Side-chain chemistry in a nanobody designed against a bacterial S4 domain protein

How does a binder cover a surface where greasy side chains lie among charges and exposed backbone? Burying hydrocarbon is generally favorable, but a polar group that loses its water needs a new partner. That is the problem posed by our target, a bacterial RNA-binding S4 domain-containing protein.

The target sequence is: MIELQQFLKIVLNVSGGEAKHIIQEGLVYVNGVVETHRSRKLALEDEVEVNLEEVAGQKYRVSDFIEAQ

The starting nanobody is: EVQLVESGGGLVQPGRSLTLSCAASGFTVEDYIMGWYRQAPGKQRELVAAIDDEYRVIADSVKGRFTISRDNAKNSIYLQMNSLRPEDTALYYCARGSIYDDVGGWVWGQGTQVTVSS

Predicted complex (target, then binder):
């Protein structure tokens, strides 16, 4: 399962440090609940939302982006 | 010296296909996240597809039309683009991301232009 920091690094095109800061500042929601642990493992059914103005209102369903190999 | 060199862009009609290539040097593509990102004029750069040993990641807007692949022997990644649309017009960048470096940034190629127009 992909970790939240890695997912955001790829999908938002940010550095690992930027993804870490976004998560730790409480700007990331998984299934409507704030997640501050950057190593949170994401299930395919999970939905990620990021409270940043650049991506405001966008919800990212993990299964829309990730295919297991 | 780390380098990413994209090729394969061009002008094509809607509905046609293109294959983009990215040759990497100075590192082994197998050890990193490798990806394609694109930027149209006046828009933010956006994910197209990414690949590592465990996952393929693909943007929802191109799912079913674009496929990323990796050839470790040639130290290269590819983007197969089928059923191209005018909204796919953009500068396409090859990118390298670090799997294990919390502070590491992306390394970028110079980009290859894809223009889909009648």
């Amino acid at each position: 399962m992909i970790e939240l920091q890695q997912f955001l690094k790829i999908v938002l095109n940010v550095s690992g440090g930027e993804a870490k800061h976004i998560i730790q500042e409480g700007l990331v929601y998984v299934n409507g609940v704030v997640e501050t642990h950057r190593s949170r493992k994401l299930a395919l059914e999970d939905e990620v939302e990021v409270n940043l103005e650049e991506v405001a209102g966008q919800k990212y369903r993990v299964s829309d982006f990730i295919e297991a190999q | 010296e780390v380098q990413l060199v994209e090729s394969g862009g061009g002008l094509v009609q809607p509905g046609r296909s293109l294959t983009l290539s990215c040759a990497a040097s100075g590192f082994t593509v197998e050890d990193y996240i490798m990806g394609w990102y694109r930027q149209a004029p006046g828009k933010q750069r956006e994910l197209v597809a990414a690949i590592d040993d465990e996952y393929r990641v693909i943007a929802d807007s191109v799912k079913g039309r674009f496929t990323i692949s990796r050839d470790n022997a040639k130290n290269s990644i590819y983007l197969q683009m089928n059923s191209l649309r005018p909204e796919d017009t953009a500068l396409y960048y090859c990118a390298r991301g670090s799997i294990y470096d919390d502070v590491g940034g992306w390394v970028w190629g110079q980009g290859t232009q894809v223009t889909v127009s009648s």

Every structure and binding outcome here comes from computational prediction, with nothing measured. Residues are numbered sequentially along each chain, without an antibody scheme.

At the start, the nanobody's CDR2 runs alongside target residues Phe65 to Gln69, its framework meets target Ile10 and Asn13, and CDR3 reaches target Lys9, Gly16 and Arg38. Each round alters the running best nanobody and is compared with it.

Round 1 makes the substitution A50G in CDR2, and predicted binding is greatly reduced. Binder Ala50 only grazes target Ile10, yet with glycine the complex cannot be modelled reliably. So light a contact hardly explains this, though glycine's flexibility may unsettle the backbone.

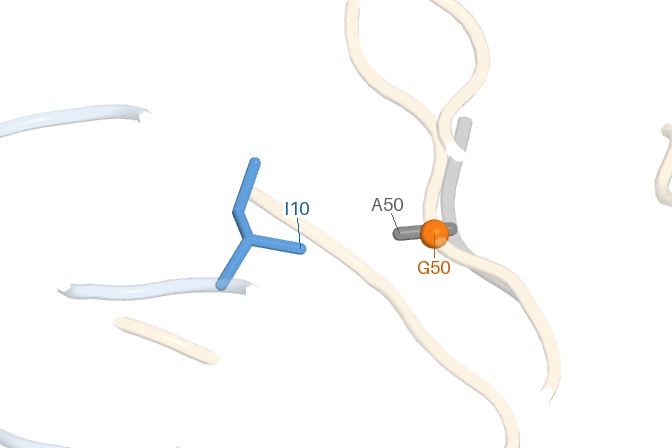
A50G is shown beside target Ile10, with the old side chain in gray, the new one in orange and the target in blue. Each close-up shows one of several predicted models, with close polar atoms joined by dashes; the discussion ignores those that don't recur across predictions.

Round 2 tries A50W, and predicted affinity is much lower. The light touch on target Ile10 gives way to an uncertain placement of the whole binder. Taken with glycine, this suggests that a methyl group is useful here and an indole ring too bulky.

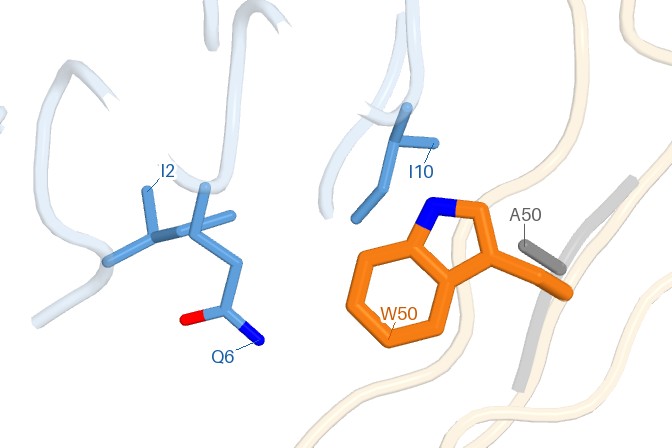
A50W is shown with target Ile2, Gln6 and Ile10.

In round 3, D52I in CDR2 greatly improves predicted binding. The aspartate's backbone hydrogen-bonds to target Gln69, whereas isoleucine rests against Gln6 on a target helix. A nonpolar side chain is probably easier to bury there than a carboxylate. The gain comes even though binder Ile33 loses target Gln6, and binder Tyr55 loses its packing with target Ile2 and its bond to Gln69. D52I is carried forward.

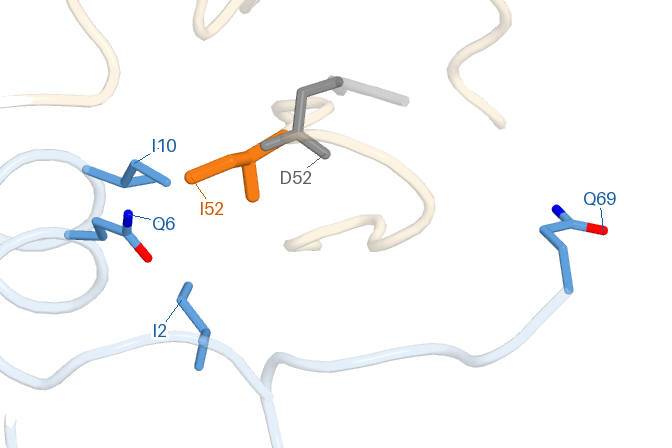
D52I is shown with target Ile2, Gln6, Ile10 and Gln69.

Round 4 brings V57K, also in CDR2, and predicted affinity is far lower. Valine nestles among target Ile10, Phe65 and Ile66, while lysine yields no dependable complex. The likely cause is a charge pushed into a hydrophobic patch.

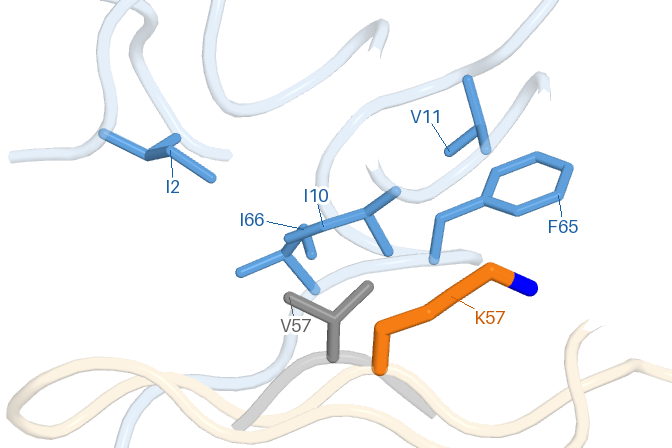
V57K is shown with target Ile2, Ile10, Val11, Phe65 and Ile66.

Round 5 pairs Y55N in CDR2 with S98P in CDR3, and predicted binding is sharply reduced. Tyrosine lies against target Met1 and bonds to its backbone, while asparagine contacts target Ile2 instead. Proline keeps serine's backbone bond to target Lys9 and adds contact with Ser15. Either the lost ring or a stiffened loop could be responsible.

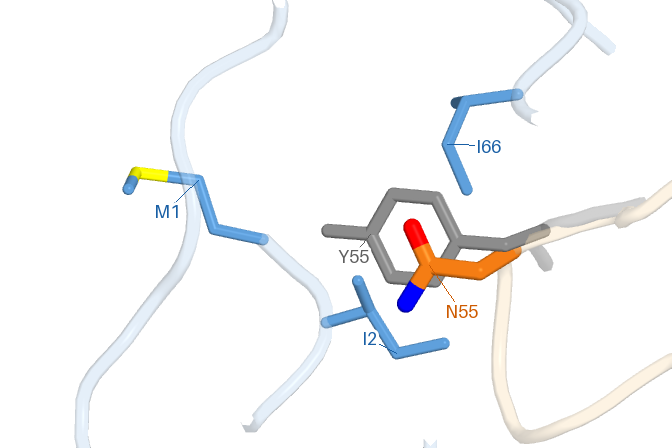
Y55N is shown with target Met1, Ile2 and Ile66.

With A59M in CDR2 and W106R in CDR3, round 6 gives much lower predicted affinity. Binder Ala59 just brushes target Phe65, but binder Trp106 covers target Lys9 and Ile10 and hydrogen-bonds to the backbone of Val14. The variant has no trustworthy binding geometry. Losing the indole is a plausible cause, although methionine may contribute.

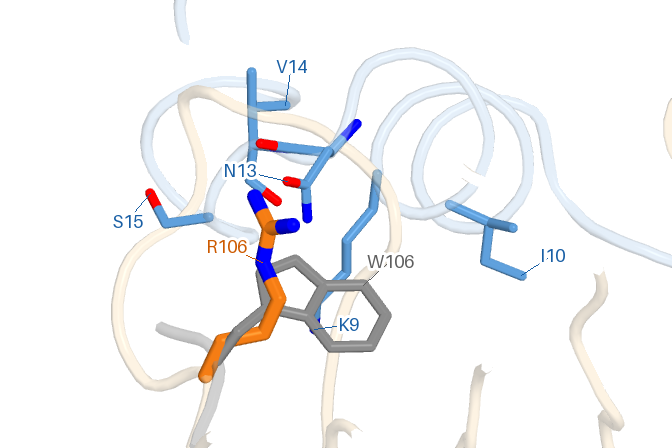
W106R, laid onto the earlier design's pose, is shown with target Lys9, Ile10, Asn13, Val14 and Ser15.

Round 7 combines I52L and W106Y, and predicted binding is greatly reduced. Isoleucine's contact with target Gln6 and tryptophan's with target Lys9, Ile10 and Val14 give way to an uncertain complex. Both substitutions look conservative, so exact shape probably matters at one position or both.

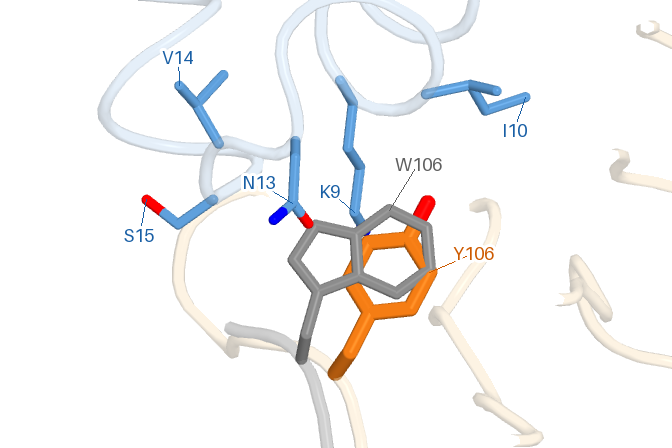
W106Y is shown with target Lys9, Ile10, Asn13, Val14 and Ser15.

In round 8, I58Y in CDR2 and S98D leave predicted binding essentially unchanged. Tyrosine, like isoleucine, leans on target Glu67 and pairs its backbone with that of Phe65. Aspartate keeps the backbone bond to target Lys9, and binder Tyr55 picks up target Ala68. Bonding through the main chain may explain the tolerance. Neither substitution is kept.

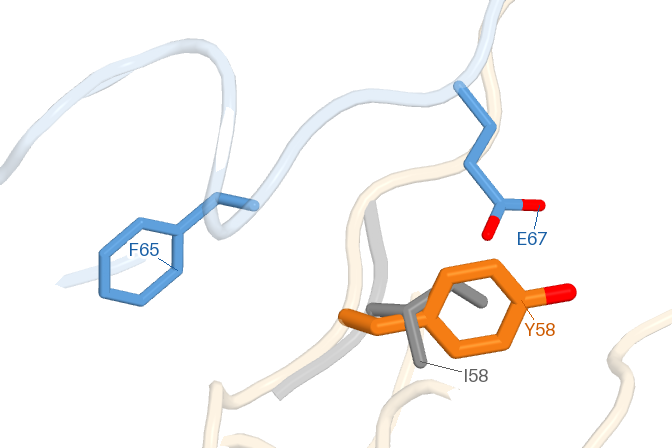
I58Y is shown with target Phe65 and Glu67.

Round 9 takes S98D alone, and predicted affinity is about the same. The backbone bond to target Lys9 persists, with no salt bridge from the new carboxylate. Binder Ile99 gains a backbone bond to target Gln6 without evident benefit, and serine stays.

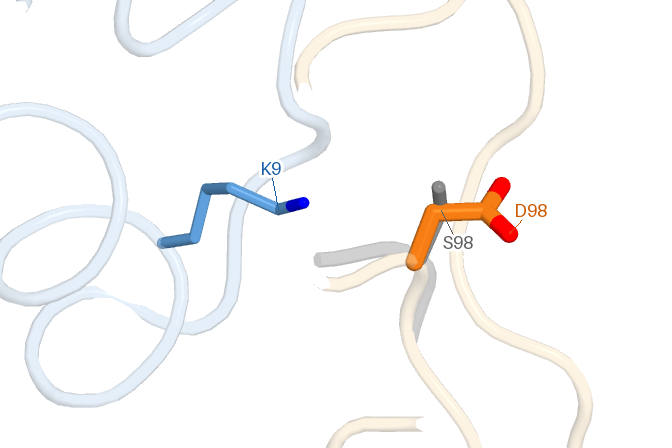
S98D is shown with target Lys9.

Round 10 makes Y55I, and predicted affinity is higher. Isoleucine gives up tyrosine's hydrogen bond to target Met1 but fits against Met1, Ile2 and Ile66 together. A branched hydrocarbon seems to suit this nonpolar cluster. Elsewhere, binder Ala50 settles onto target Ile10, and binder Arg56 forms a salt bridge with target Glu67 as binder Lys63 loses contact with it. Y55I joins D52I in the running best.

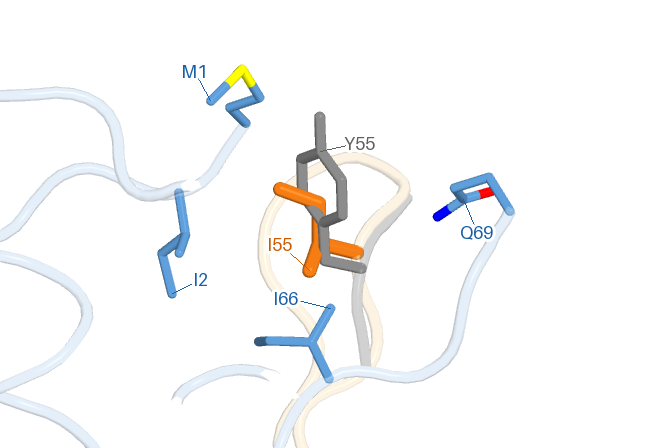
Y55I is shown with target Met1, Ile2, Ile66 and Gln69.

With I55A in round 11, predicted binding is reduced. Alanine makes no lasting contact where isoleucine reaches target Met1, Ile2 and Ile66, and the neighboring salt bridge to target Glu67 disappears. Apparently this position needs reach as well as nonpolar character.

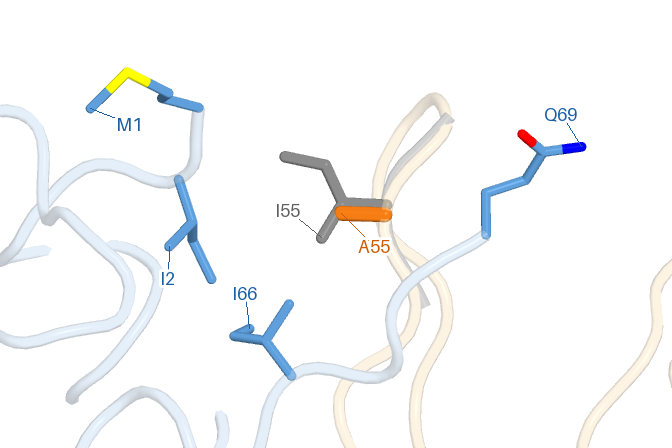
I55A is shown with target Met1, Ile2, Ile66 and Gln69.

Round 12 tests W106L, and predicted affinity is far lower. Leucine merely skims target Lys9 and Asn13, losing tryptophan's close packing and its bond to target Val14. The salt bridge to target Arg38 also passes from binder Asp102 to Asp101, which engages target Lys20 too. This single substitution isolates the tryptophan, whose value probably lies in its broad ring and hydrogen-bond donor.

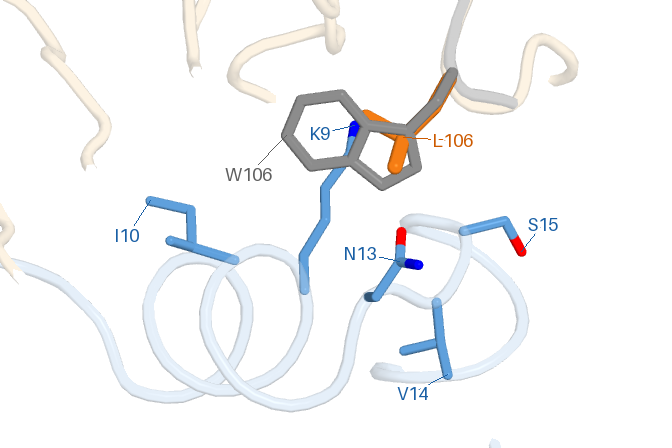
W106L is shown with target Lys9, Ile10, Asn13, Val14 and Ser15.

Round 13 pairs A59I in CDR2 with G97N in CDR3, and predicted binding is improved. Isoleucine turns alanine's glancing contact with target Phe65 into real packing. Asparagine lightly touches target Lys9, as glycine does, and also Val14, Ser15 and Gly16. Binder Trp106 adds a bond to the backbone of target Lys9 and packing with Asn13 and Val14. Either substitution could supply the gain, and both are carried forward.

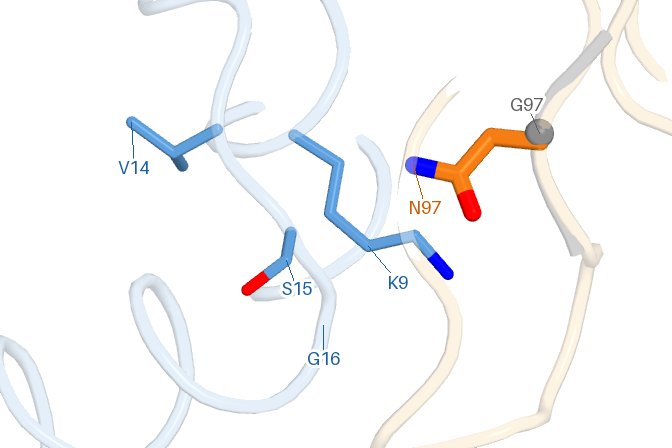
G97N is shown with target Lys9, Val14, Ser15 and Gly16.

In round 14, D53L and I58Y, both in CDR2, leave predicted affinity roughly level. Binder position 53 has no stable target contact either way, and tyrosine retains the backbone bond to target Phe65 while leaving Glu67. Binder Ser98 gains a bond to target Lys9, but binder Arg56 loses its backbone pairing with target Glu67, and binder Ile59 its packing with target Phe65. The running best stands.

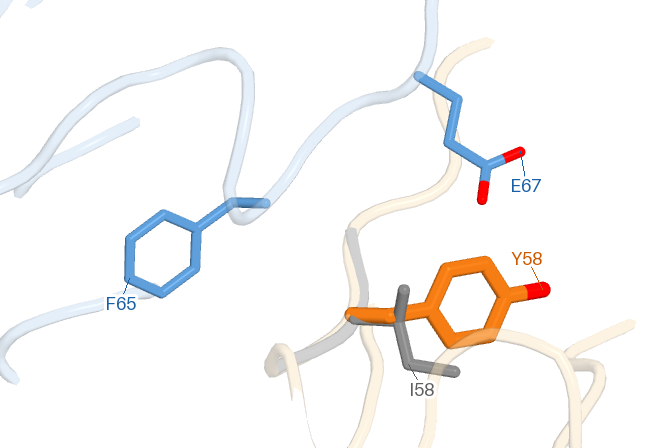
I58Y is shown with target Phe65 and Glu67.

Round 15 introduces I55N, and predicted affinity is lower. Packing against target Met1, Ile2 and Ile66 dwindles to faint contact with the first two. Asparagine is not much smaller than isoleucine, so its polarity is the likely problem.

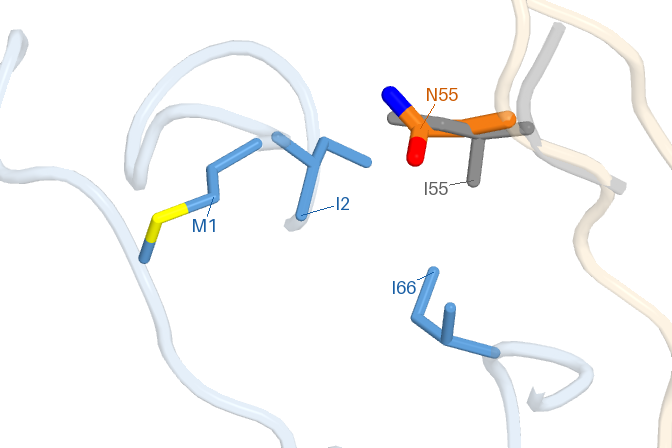
I55N is shown with target Met1, Ile2 and Ile66.

For I55R with V57I in round 16, predicted binding is strongly reduced. Arginine keeps only target Met1 from the nonpolar cluster. The new isoleucine adds target Ile66 to valine's contacts with Ile10 and Phe65, yet binder Leu47 loses target Phe65 and binder Ala50 loses target Ile10. Misplaced charge, crowding or both may be at work.

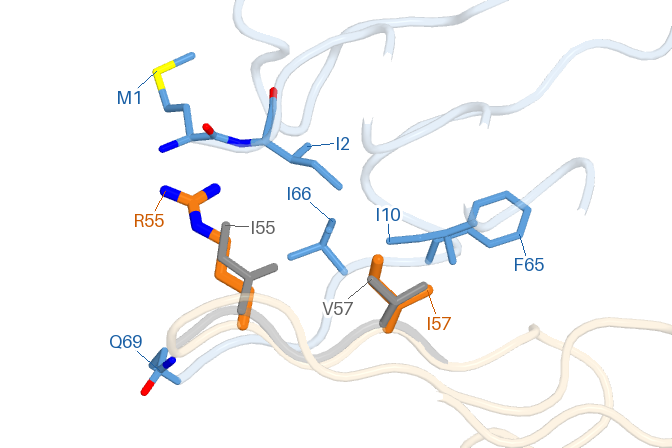
V57I and I55R are shown with target Met1, Ile2, Ile10, Phe65, Ile66 and Gln69.

Round 17 makes V103M in CDR3, and predicted binding is effectively unchanged. Methionine lies against target Gly17, which valine only grazes. That may be offset by contacts that binder Leu47, Asp102 and Trp106 lose with target Phe65, Gln5 and Asn13, respectively. Valine stays.

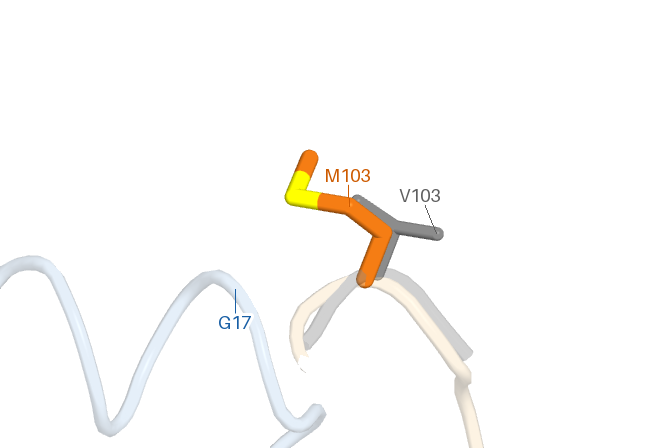
V103M is shown with target Gly17.

With V103Y in round 18, predicted affinity remains about the same. A slight contact with target Gly17 is exchanged for one with Lys20, suggesting a peripheral position. The substitution is not kept.

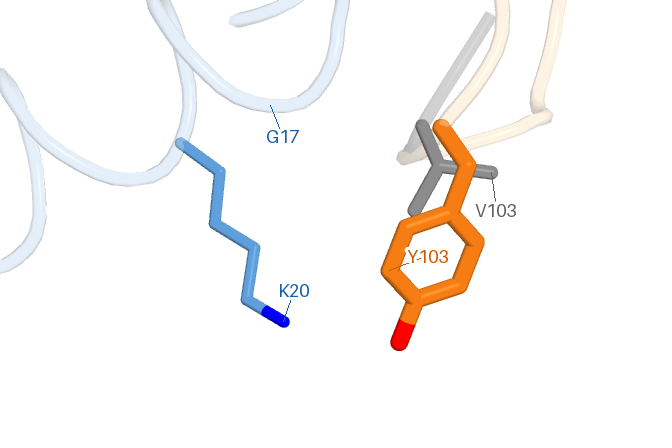
V103Y is shown with target Gly17 and Lys20.

The best design overall comes from round 13 and carries D52I, Y55I, A59I and G97N. Its interface is modelled with confidence, and its predicted affinity is much higher than that of the start.

Its sequence is: EVQLVESGGGLVQPGRSLTLSCAASGFTVEDYIMGWYRQAPGKQRELVAAIIDEIRVIIDSVKGRFTISRDNAKNSIYLQMNSLRPEDTALYYCARNSIYDDVGGWVWGQGTQVTVSS

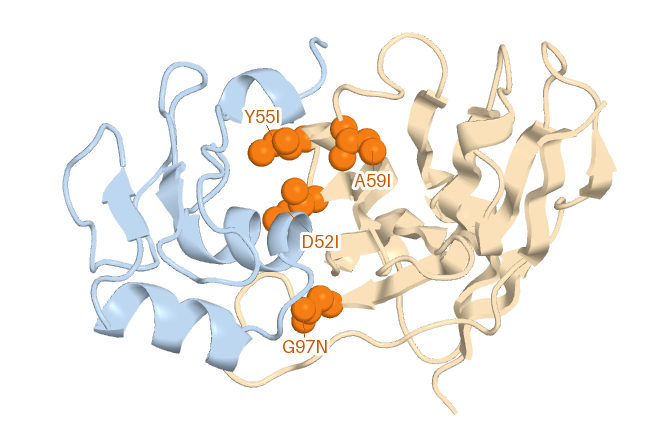
The final complex shows the target in pale blue and the binder in pale orange, with side chains that differ from the start as orange spheres.

So what does this target want? The predictions favor well-fitted hydrocarbon side chains across the binder's CDR2: a small Ala50 against target Ile10, Ile52 against target Gln6, Ile55 against target Met1, Ile2 and Ile66, and Val57 against target Ile10 and Phe65. In CDR3 they favor Trp106, which both covers the target around Lys9 and bonds to its backbone. Binder Ile59 and Asn97 are favored as a pair, with their separate effects unknown.

Polar contacts surround this core in the model, including backbone pairing from binder Arg56, Ile58, Asp102 and Gly104, and a salt bridge from binder Asp102 to target Arg38. Binder positions 53, 58 and 103 tolerate the replacements tried, as position 98 does aspartate, without predicted gain. In the binder, the predictions argue against glycine or great bulk at 50, aspartate at 52, a tiny or polar side chain at 55, lysine at 57, and giving up the tryptophan at 106.